Engineer: The target is the ricin B lectin domain-containing protein from Hydnomerulius pinastri MD-312.

Target sequence: MSVTIPTGTYLIKNANDGSYMTVANTGGAGIAVTLDYGTNTSGEIWNVTPTANGGYTIQNYGNGYFLTPSGTGVTTEDANHTWLIPTNSQIVYTFSIQDASSVANGLGMDSQTTGTPVLYEALSNNDNRQCWYFLAKEPVGA

Starting minibinder: SLEDFIDTLSDDAADKLRKMLSPSGGGFEAIDFEIESDGNISGLLVATRDGDEYYVRYFLIENEDSVDELLFPIYADSEDEAREKFDERISEL

This is the structural model for those sequences.
Amino acid sequence: MSVTIPTGTYLIKNANDGSYMTVANTGGAGIAVTLDYGTNTSGEIWNVTPTANGGYTIQNYGNGYFLTPSGTGVTTEDANHTWLIPTNSQIVYTFSIQDASSVANGLGMDSQTTGTPVLYEALSNNDNRQCWYFLAKEPVGA
Amino acid sequence: SLEDFIDTLSDDAADKLRKMLSPSGGGFEAIDFEIESDGNISGLLVATRDGDEYYVRYFLIENEDSVDELLFPIYADSEDEAREKFDERISEL
């Protein structure tokens, strides 16, 4: 049974360690997406919008660019990219972030080392690193 | 009851949840709620009325100190619509 993600702004939190998807530098396209602890920057906020085909675009609120696969990682890019966000039964209340154009692949965290990237990798049914919470986040004003 | 559940949270988490349930600060009325727990993690689905506005909201409680809203509120125009949307959300979870 699938859950629909309402259009909105979210923190995207990895269930394995509680870190958030972020862009540390909001100055341009091509910036690598990483995981970090923190809740008060625009680079940690993502605008999630349904597409016509049951997928979603995921746009960084801080830089306005879209979450996109790039090699073994992900970057934010000017052109949008469509993701599927199905429920993930490995951890209750979590979702996978799955590439709509290559459904065997999706997003996970690296091991917790310095400079932890978000990985673009083969999806697995039993990997806590591939489980994500979508937490409503109102952007801080003005 | 919903109040009994809120009382299991720390004072700071309970305050956060009450503010999220009544952004106006004028108080809210619970129309319906459901709590499901899996180990230490709880999900709380609440249909509320806050003034003239009706919401169905879903919260993640990872422990007694942690409350976050999962997804965004679903808005309704009446109590009947709020109950319908609450029932739909329950069937999705």

Analyst: All structures and binding changes here are computed, and none is confirmed by measurement.

Engineer: What's the verdict on the binder replacements E36F and F72N?

Analyst: Favourable: predicted binding improves, making this the running best. In the binder's loop, Phe72 lay against target Pro6, Gly8, Thr9, Tyr10 and Ala136. Asn72 still touches the last two and adds hydrogen bonds to Tyr10 and the Thr9 backbone, so this patch may suit a polar group. Binder position 36 keeps its backbone bond to target Tyr93. Neither replacement is isolated.

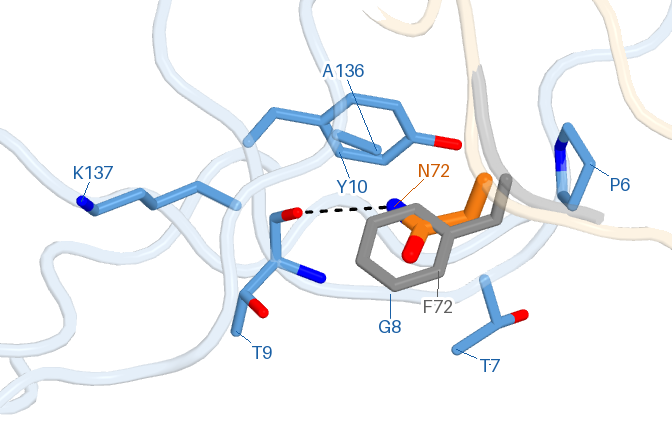
F72N beside target Thr9, Tyr10 and Ala136, with the old side chain gray, the new one orange and target residues blue. Throughout, dashed lines are the polar contacts of just the one model drawn; the discussion ignores those that don't recur across predictions.

Engineer: Quick sanity check on F36Y with E69V: gain, loss, or wash?

Analyst: A predicted loss. Binder Val69 preserves Glu69's contacts with target Ala136, but Tyr36 and Gly43, on the binder's first two strands, lose their backbone bonds to target Tyr93. That loosening may be the cost.

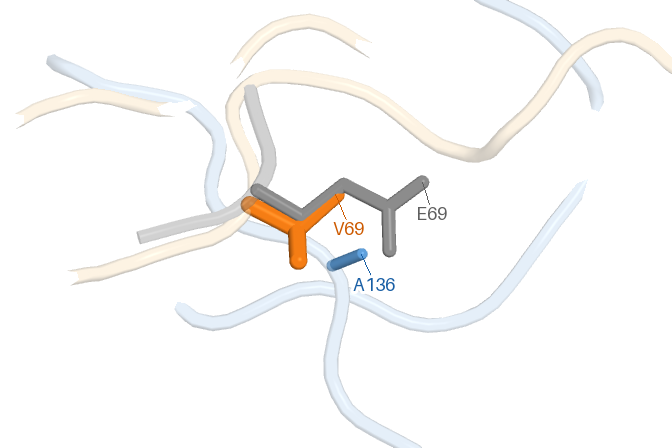
E69V beside target Ala136.

Engineer: Choose one label for E69D with R89E: beneficial, detrimental, or neutral.

Analyst: Strongly detrimental in the prediction, with no reliable bound arrangement. The binder's Glu69 paired with the backbone of target Ala136, and its helical Arg89 reached target Val3 and Thr4. Shortening one or reversing the other's charge could be responsible.

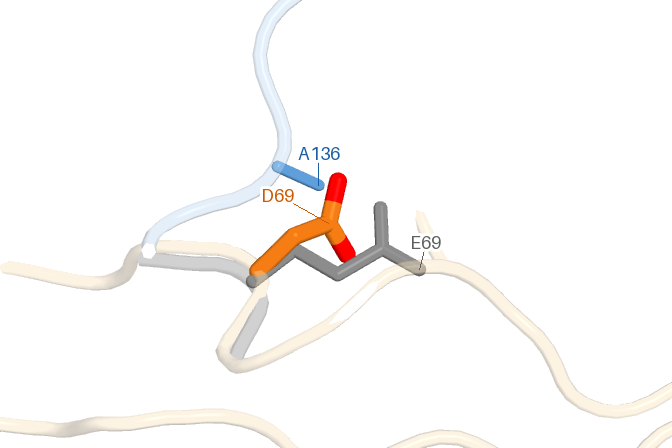
E69D with target Ala136.

Engineer: How do L71V and N72I alter the way the binder recognises the target?

Analyst: Predicted recognition worsens sharply, and the binder's placement becomes uncertain. Its Leu71 nestled among target Ile5, Tyr10 and Phe95. Valine has less reach, and isoleucine cannot make Asn72's side-chain hydrogen bonds, so both may hurt.

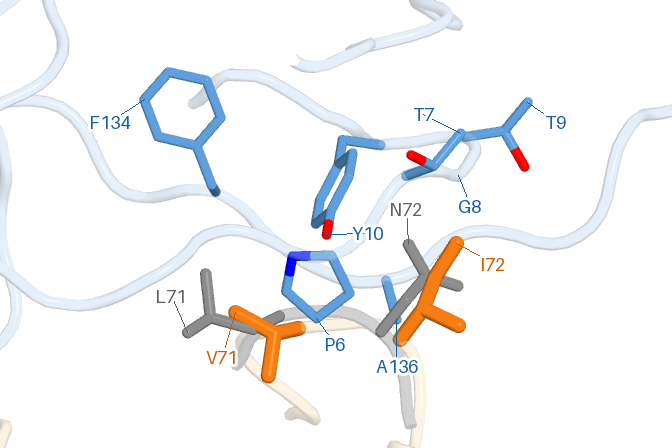
N72I and L71V, overlaid on the earlier design's pose, near target Thr9, Tyr10 and Phe134.

Engineer: Do A30V and E92Q weaken or strengthen binding?

Analyst: They strengthen predicted binding, and both carry forward. Binder position 30 has no lasting target contact either way. Gln92, in the binder's third helix, sheds a charge but touches target Val3 and hydrogen-bonds to Thr4 as glutamate did. The contacts don't explain the gain.

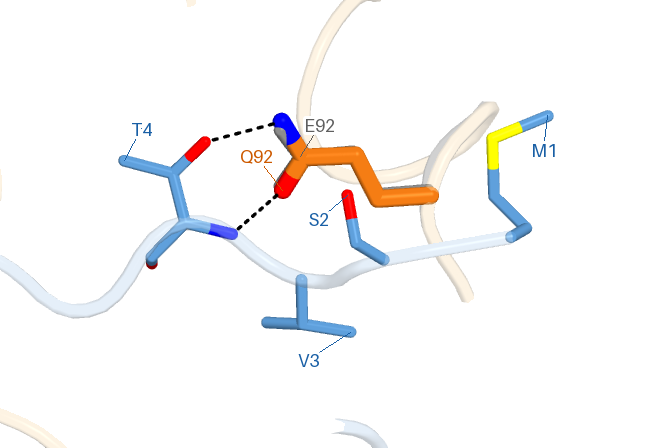
E92Q beside target Met1, Ser2, Val3 and Thr4.

Engineer: What's the verdict on S42G with L93K?

Analyst: Unfavourable, with weaker predicted binding. Binder position 42 only grazes target Tyr93, before and after, while the binder's terminal Lys93 loses leucine's faint touch on target Val3. Binder Phe36 and Arg89 lose hydrogen bonds too. Glycine may loosen the second strand, and lysine may suit a nonpolar neighbour poorly.

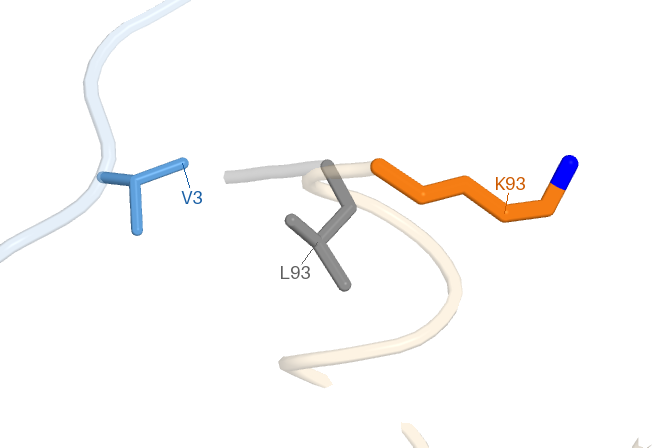
L93K near target Val3.

Engineer: E69R with N72D: gain, loss, or wash?

Analyst: A large predicted loss, with no dependable docking. Binder position 69, beside target Ala136, reverses charge. Aspartate lacks the donor group of binder Asn72, which plausibly supplied the bond to the target's Thr9 backbone. Either could matter.

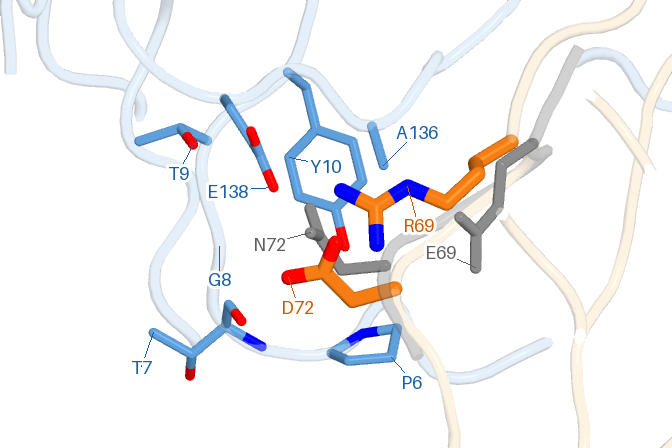
N72D and E69R with target Thr9, Tyr10, Ala136 and Glu138.

Engineer: Which label fits L71K with R89F?

Analyst: Detrimental, heavily so in the model, which cannot place the binder with confidence. Lysine would bring charge to binder Leu71's nonpolar site by target Ile5 and Phe95. Phenylalanine cannot offer binder Arg89's hydrogen bond to the target's Thr4 backbone.

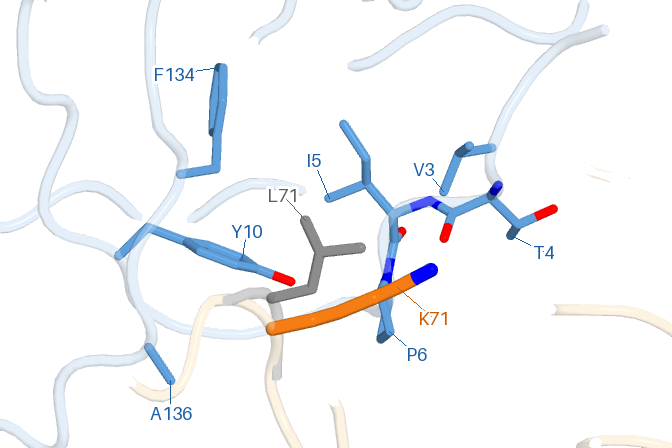
L71K, overlaid on the earlier design's pose, near target Ile5, Tyr10 and Phe134.

Engineer: How do L70F and R89G alter recognition?

Analyst: It is predicted to worsen greatly. Binder Phe70 adds target Phe95 to leucine's contact with Tyr93, yet binder Phe36 and Gly43 lose their bonds to that tyrosine. Binder Gly89 gives up target Val3 and Thr4. The ring may crowd the interface, and glycine may destabilise the helix.

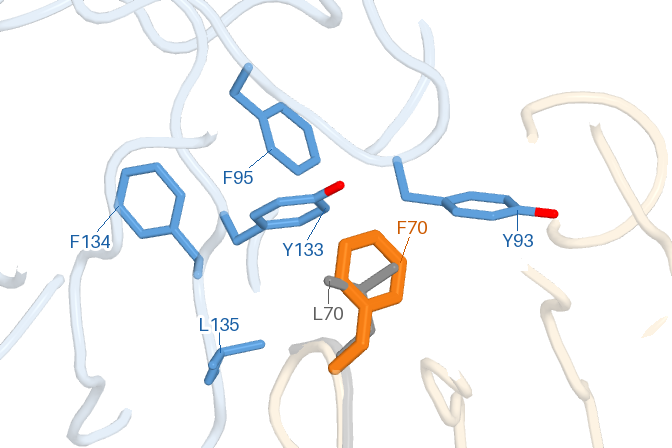
L70F among target Tyr93, Phe95 and Tyr133.

Engineer: Do F36Q and Y58I weaken or strengthen binding?

Analyst: They strengthen it in the prediction, giving a new running best. Binder Gln36 hydrogen-bonds to target Tyr93 through its side chain, where phenylalanine used its backbone. Ile58, on the binder's third strand, gives up tyrosine's contact with that residue. Binder Ile41 gains target Val92 and Glu62 regains a salt bridge to target Lys13, though some other contacts go. Repacking around the target's tyrosine may help, but the credit can't be divided.

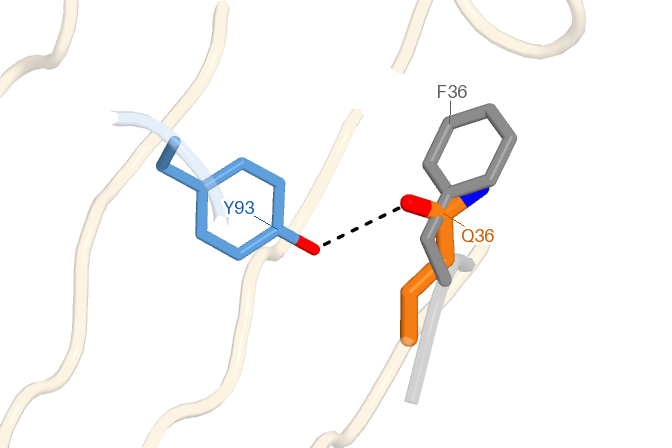
F36Q beside target Tyr93.

Engineer: What's the verdict on I41T with E69Q?

Analyst: Unfavourable: predicted binding weakens. Binder Ile41 covered target Val92 and Tyr93, whereas the smaller, polar threonine only brushes target Tyr133. Binder Gln36 also loses its hydrogen bond. Since Gln69 keeps both contacts with target Ala136, lost nonpolar packing seems the likelier cause.

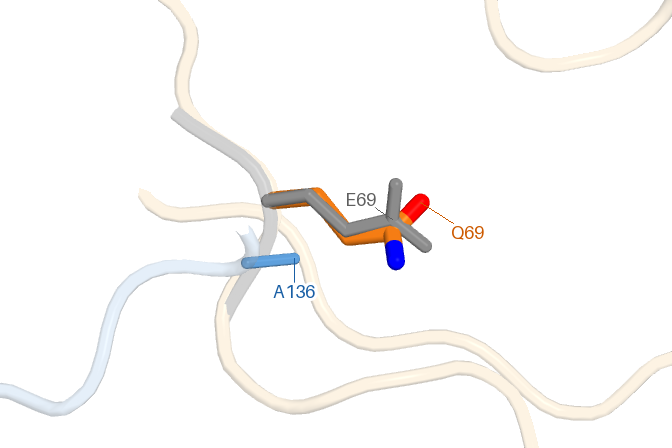
E69Q beside target Ala136.

Engineer: E69Q with N72Q: gain, loss, or wash?

Analyst: A predicted wash, so the running best stays. Binder Gln69 again holds target Ala136. Binder Gln72 keeps bonds to target Thr9 and Tyr10, trading another Tyr10 bond for contact with Pro6. Amides seem tolerated at both positions, which further implicates I41T in the previous variant.

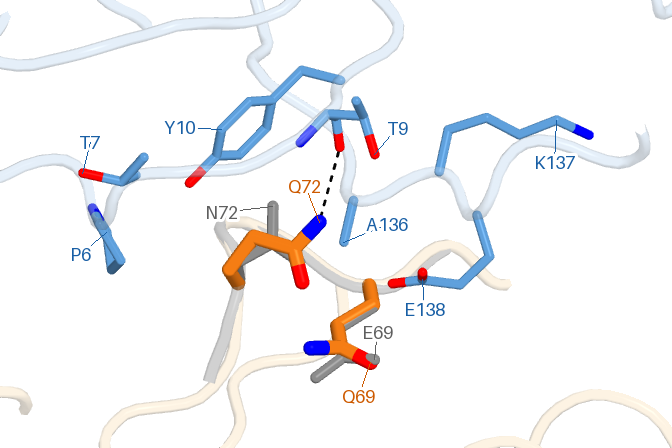
N72Q and E69Q near target Pro6, Thr9, Tyr10 and Ala136.

Engineer: Is G43A with N72P beneficial, detrimental, or neutral?

Analyst: Severely detrimental, by prediction. Binder Pro72 rests on target Pro6 and Tyr10 but makes none of asparagine's hydrogen bonds, having neither an amide side chain nor a backbone NH. Binder Ala43 sits more firmly on target Tyr93 than glycine, while Leu60 loses that contact. The missing bonds are a plausible cause.

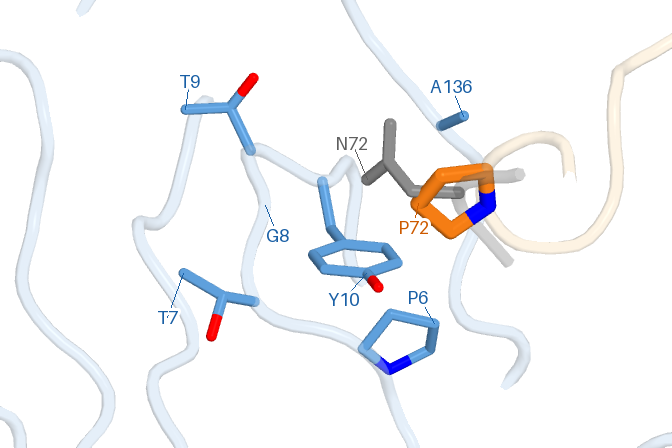
N72P beside target Pro6, Thr9 and Tyr10.

Engineer: How do L71V and R89E alter recognition?

Analyst: Predicted recognition is much worse. Binder Val71 keeps its backbone bond to target Phe134 but exchanges Ile5, Tyr10 and Phe95 for Pro6. Binder Glu89 moves from target Thr4 to bond with Met1 and Ser2. Those new bonds apparently don't make up for the lost contacts.

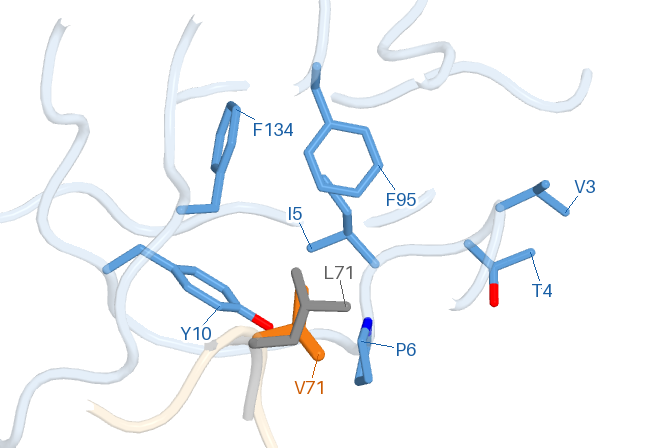
L71V near target Ile5, Pro6, Tyr10, Phe95 and Phe134.

Engineer: Do E69V and L70N weaken or strengthen binding?

Analyst: They weaken predicted binding drastically, leaving no trustworthy complex. Binder Val69 held target Ala136 in an earlier variant, so suspicion falls on Asn70, a polar residue where leucine lay against target Tyr93.

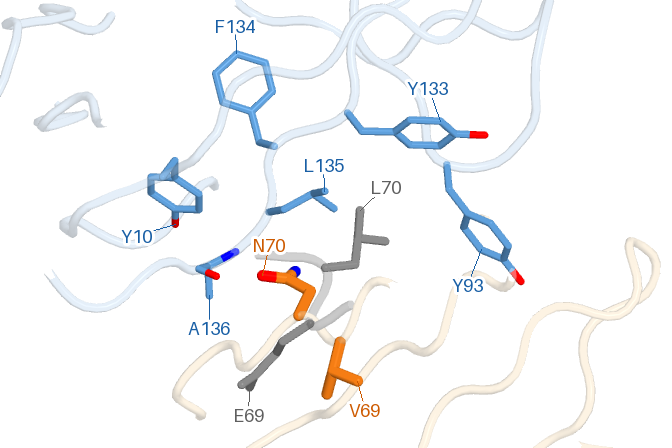
E69V and L70N, overlaid on the earlier design's pose, near target Tyr93, Tyr133 and Ala136.

Engineer: What's the verdict on L60F with S91D?

Analyst: Unfavourable, with weaker computed binding. Binder Phe60 touches target Tyr93 and Tyr133 just as leucine did. Binder Asp91 loses serine's slight contact with target Met1, and Ile41 slips off target Val92. These small shifts don't clearly explain the result.

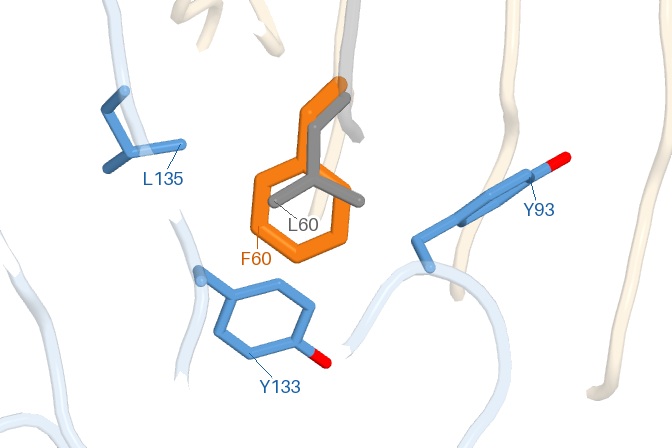
L60F beside target Tyr93, Tyr133 and Leu135.

Engineer: Q36I with L93E: gain, loss, or wash?

Analyst: A large predicted loss. Binder Ile36 bonds to target Tyr93 only through its backbone. Binder Glu93 keeps leucine's contact with that tyrosine but loses target Val3, and Arg89 lets go of target Thr4. A charge may suit this nonpolar patch poorly, as with L93K, though neither is isolated.

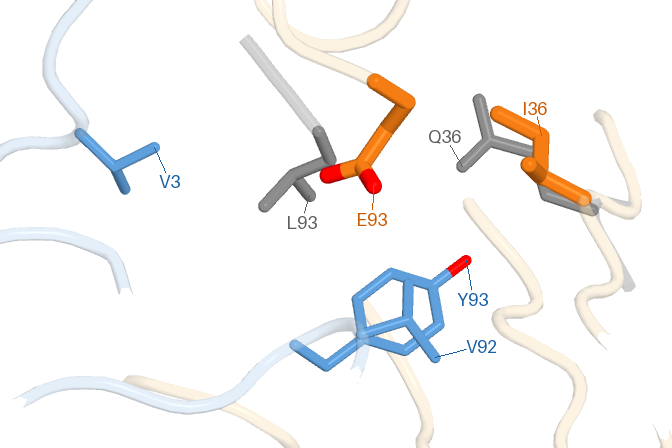
L93E and Q36I near target Val3, Val92 and Tyr93.

Engineer: Which design is best overall?

Analyst: The one carrying A30V, E36Q, Y58I, F72N and E92Q. It is predicted to bind far better than the start, with a confidently modelled interface.

Final sequence: SLEDFIDTLSDDAADKLRKMLSPSGGGFEVIDFEIQSDGNISGLLVATRDGDEYYVRIFLIENEDSVDELLNPIYADSEDEAREKFDERISQL

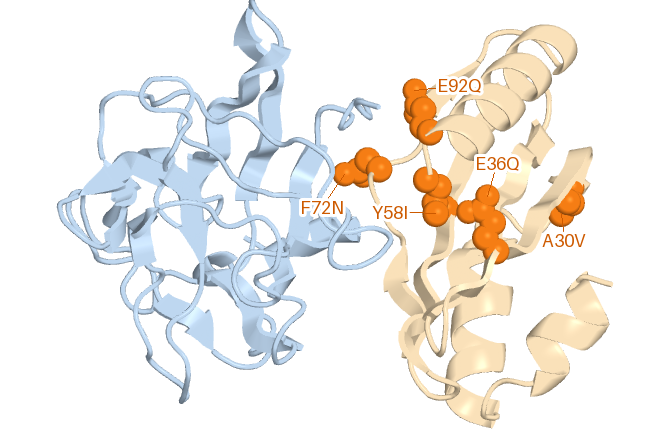
The final complex, with the target pale blue, the binder pale orange and side chains that differ from the start as orange spheres.

Engineer: What does this target want from a binder?

Analyst: The predictions favor an anchor at binder positions 69 to 72. Glutamate or glutamine at 69 pairs its backbone with target Ala136. Leucines at 70 and 71 cover target Tyr93 and the patch of Ile5, Tyr10 and Phe95, with Leu71's backbone bonded to Phe134. A neutral amide at 72 hydrogen-bonds to target Thr9 and Tyr10.

Around target Tyr93, they favor aliphatic side chains at binder 41, 60 and 93, with glutamine at 36 as a hydrogen-bond partner. Binder Arg89 and Gln92 hold the target's N-terminal stretch, and Glu62 pairs with target Lys13.

They disfavor shrinking or charging binder Leu71, a polar or bulkier residue at 70, losing the amide at 72, charge at 93, and replacing Arg89. Since every variant carries two replacements, each of these preferences is an inference.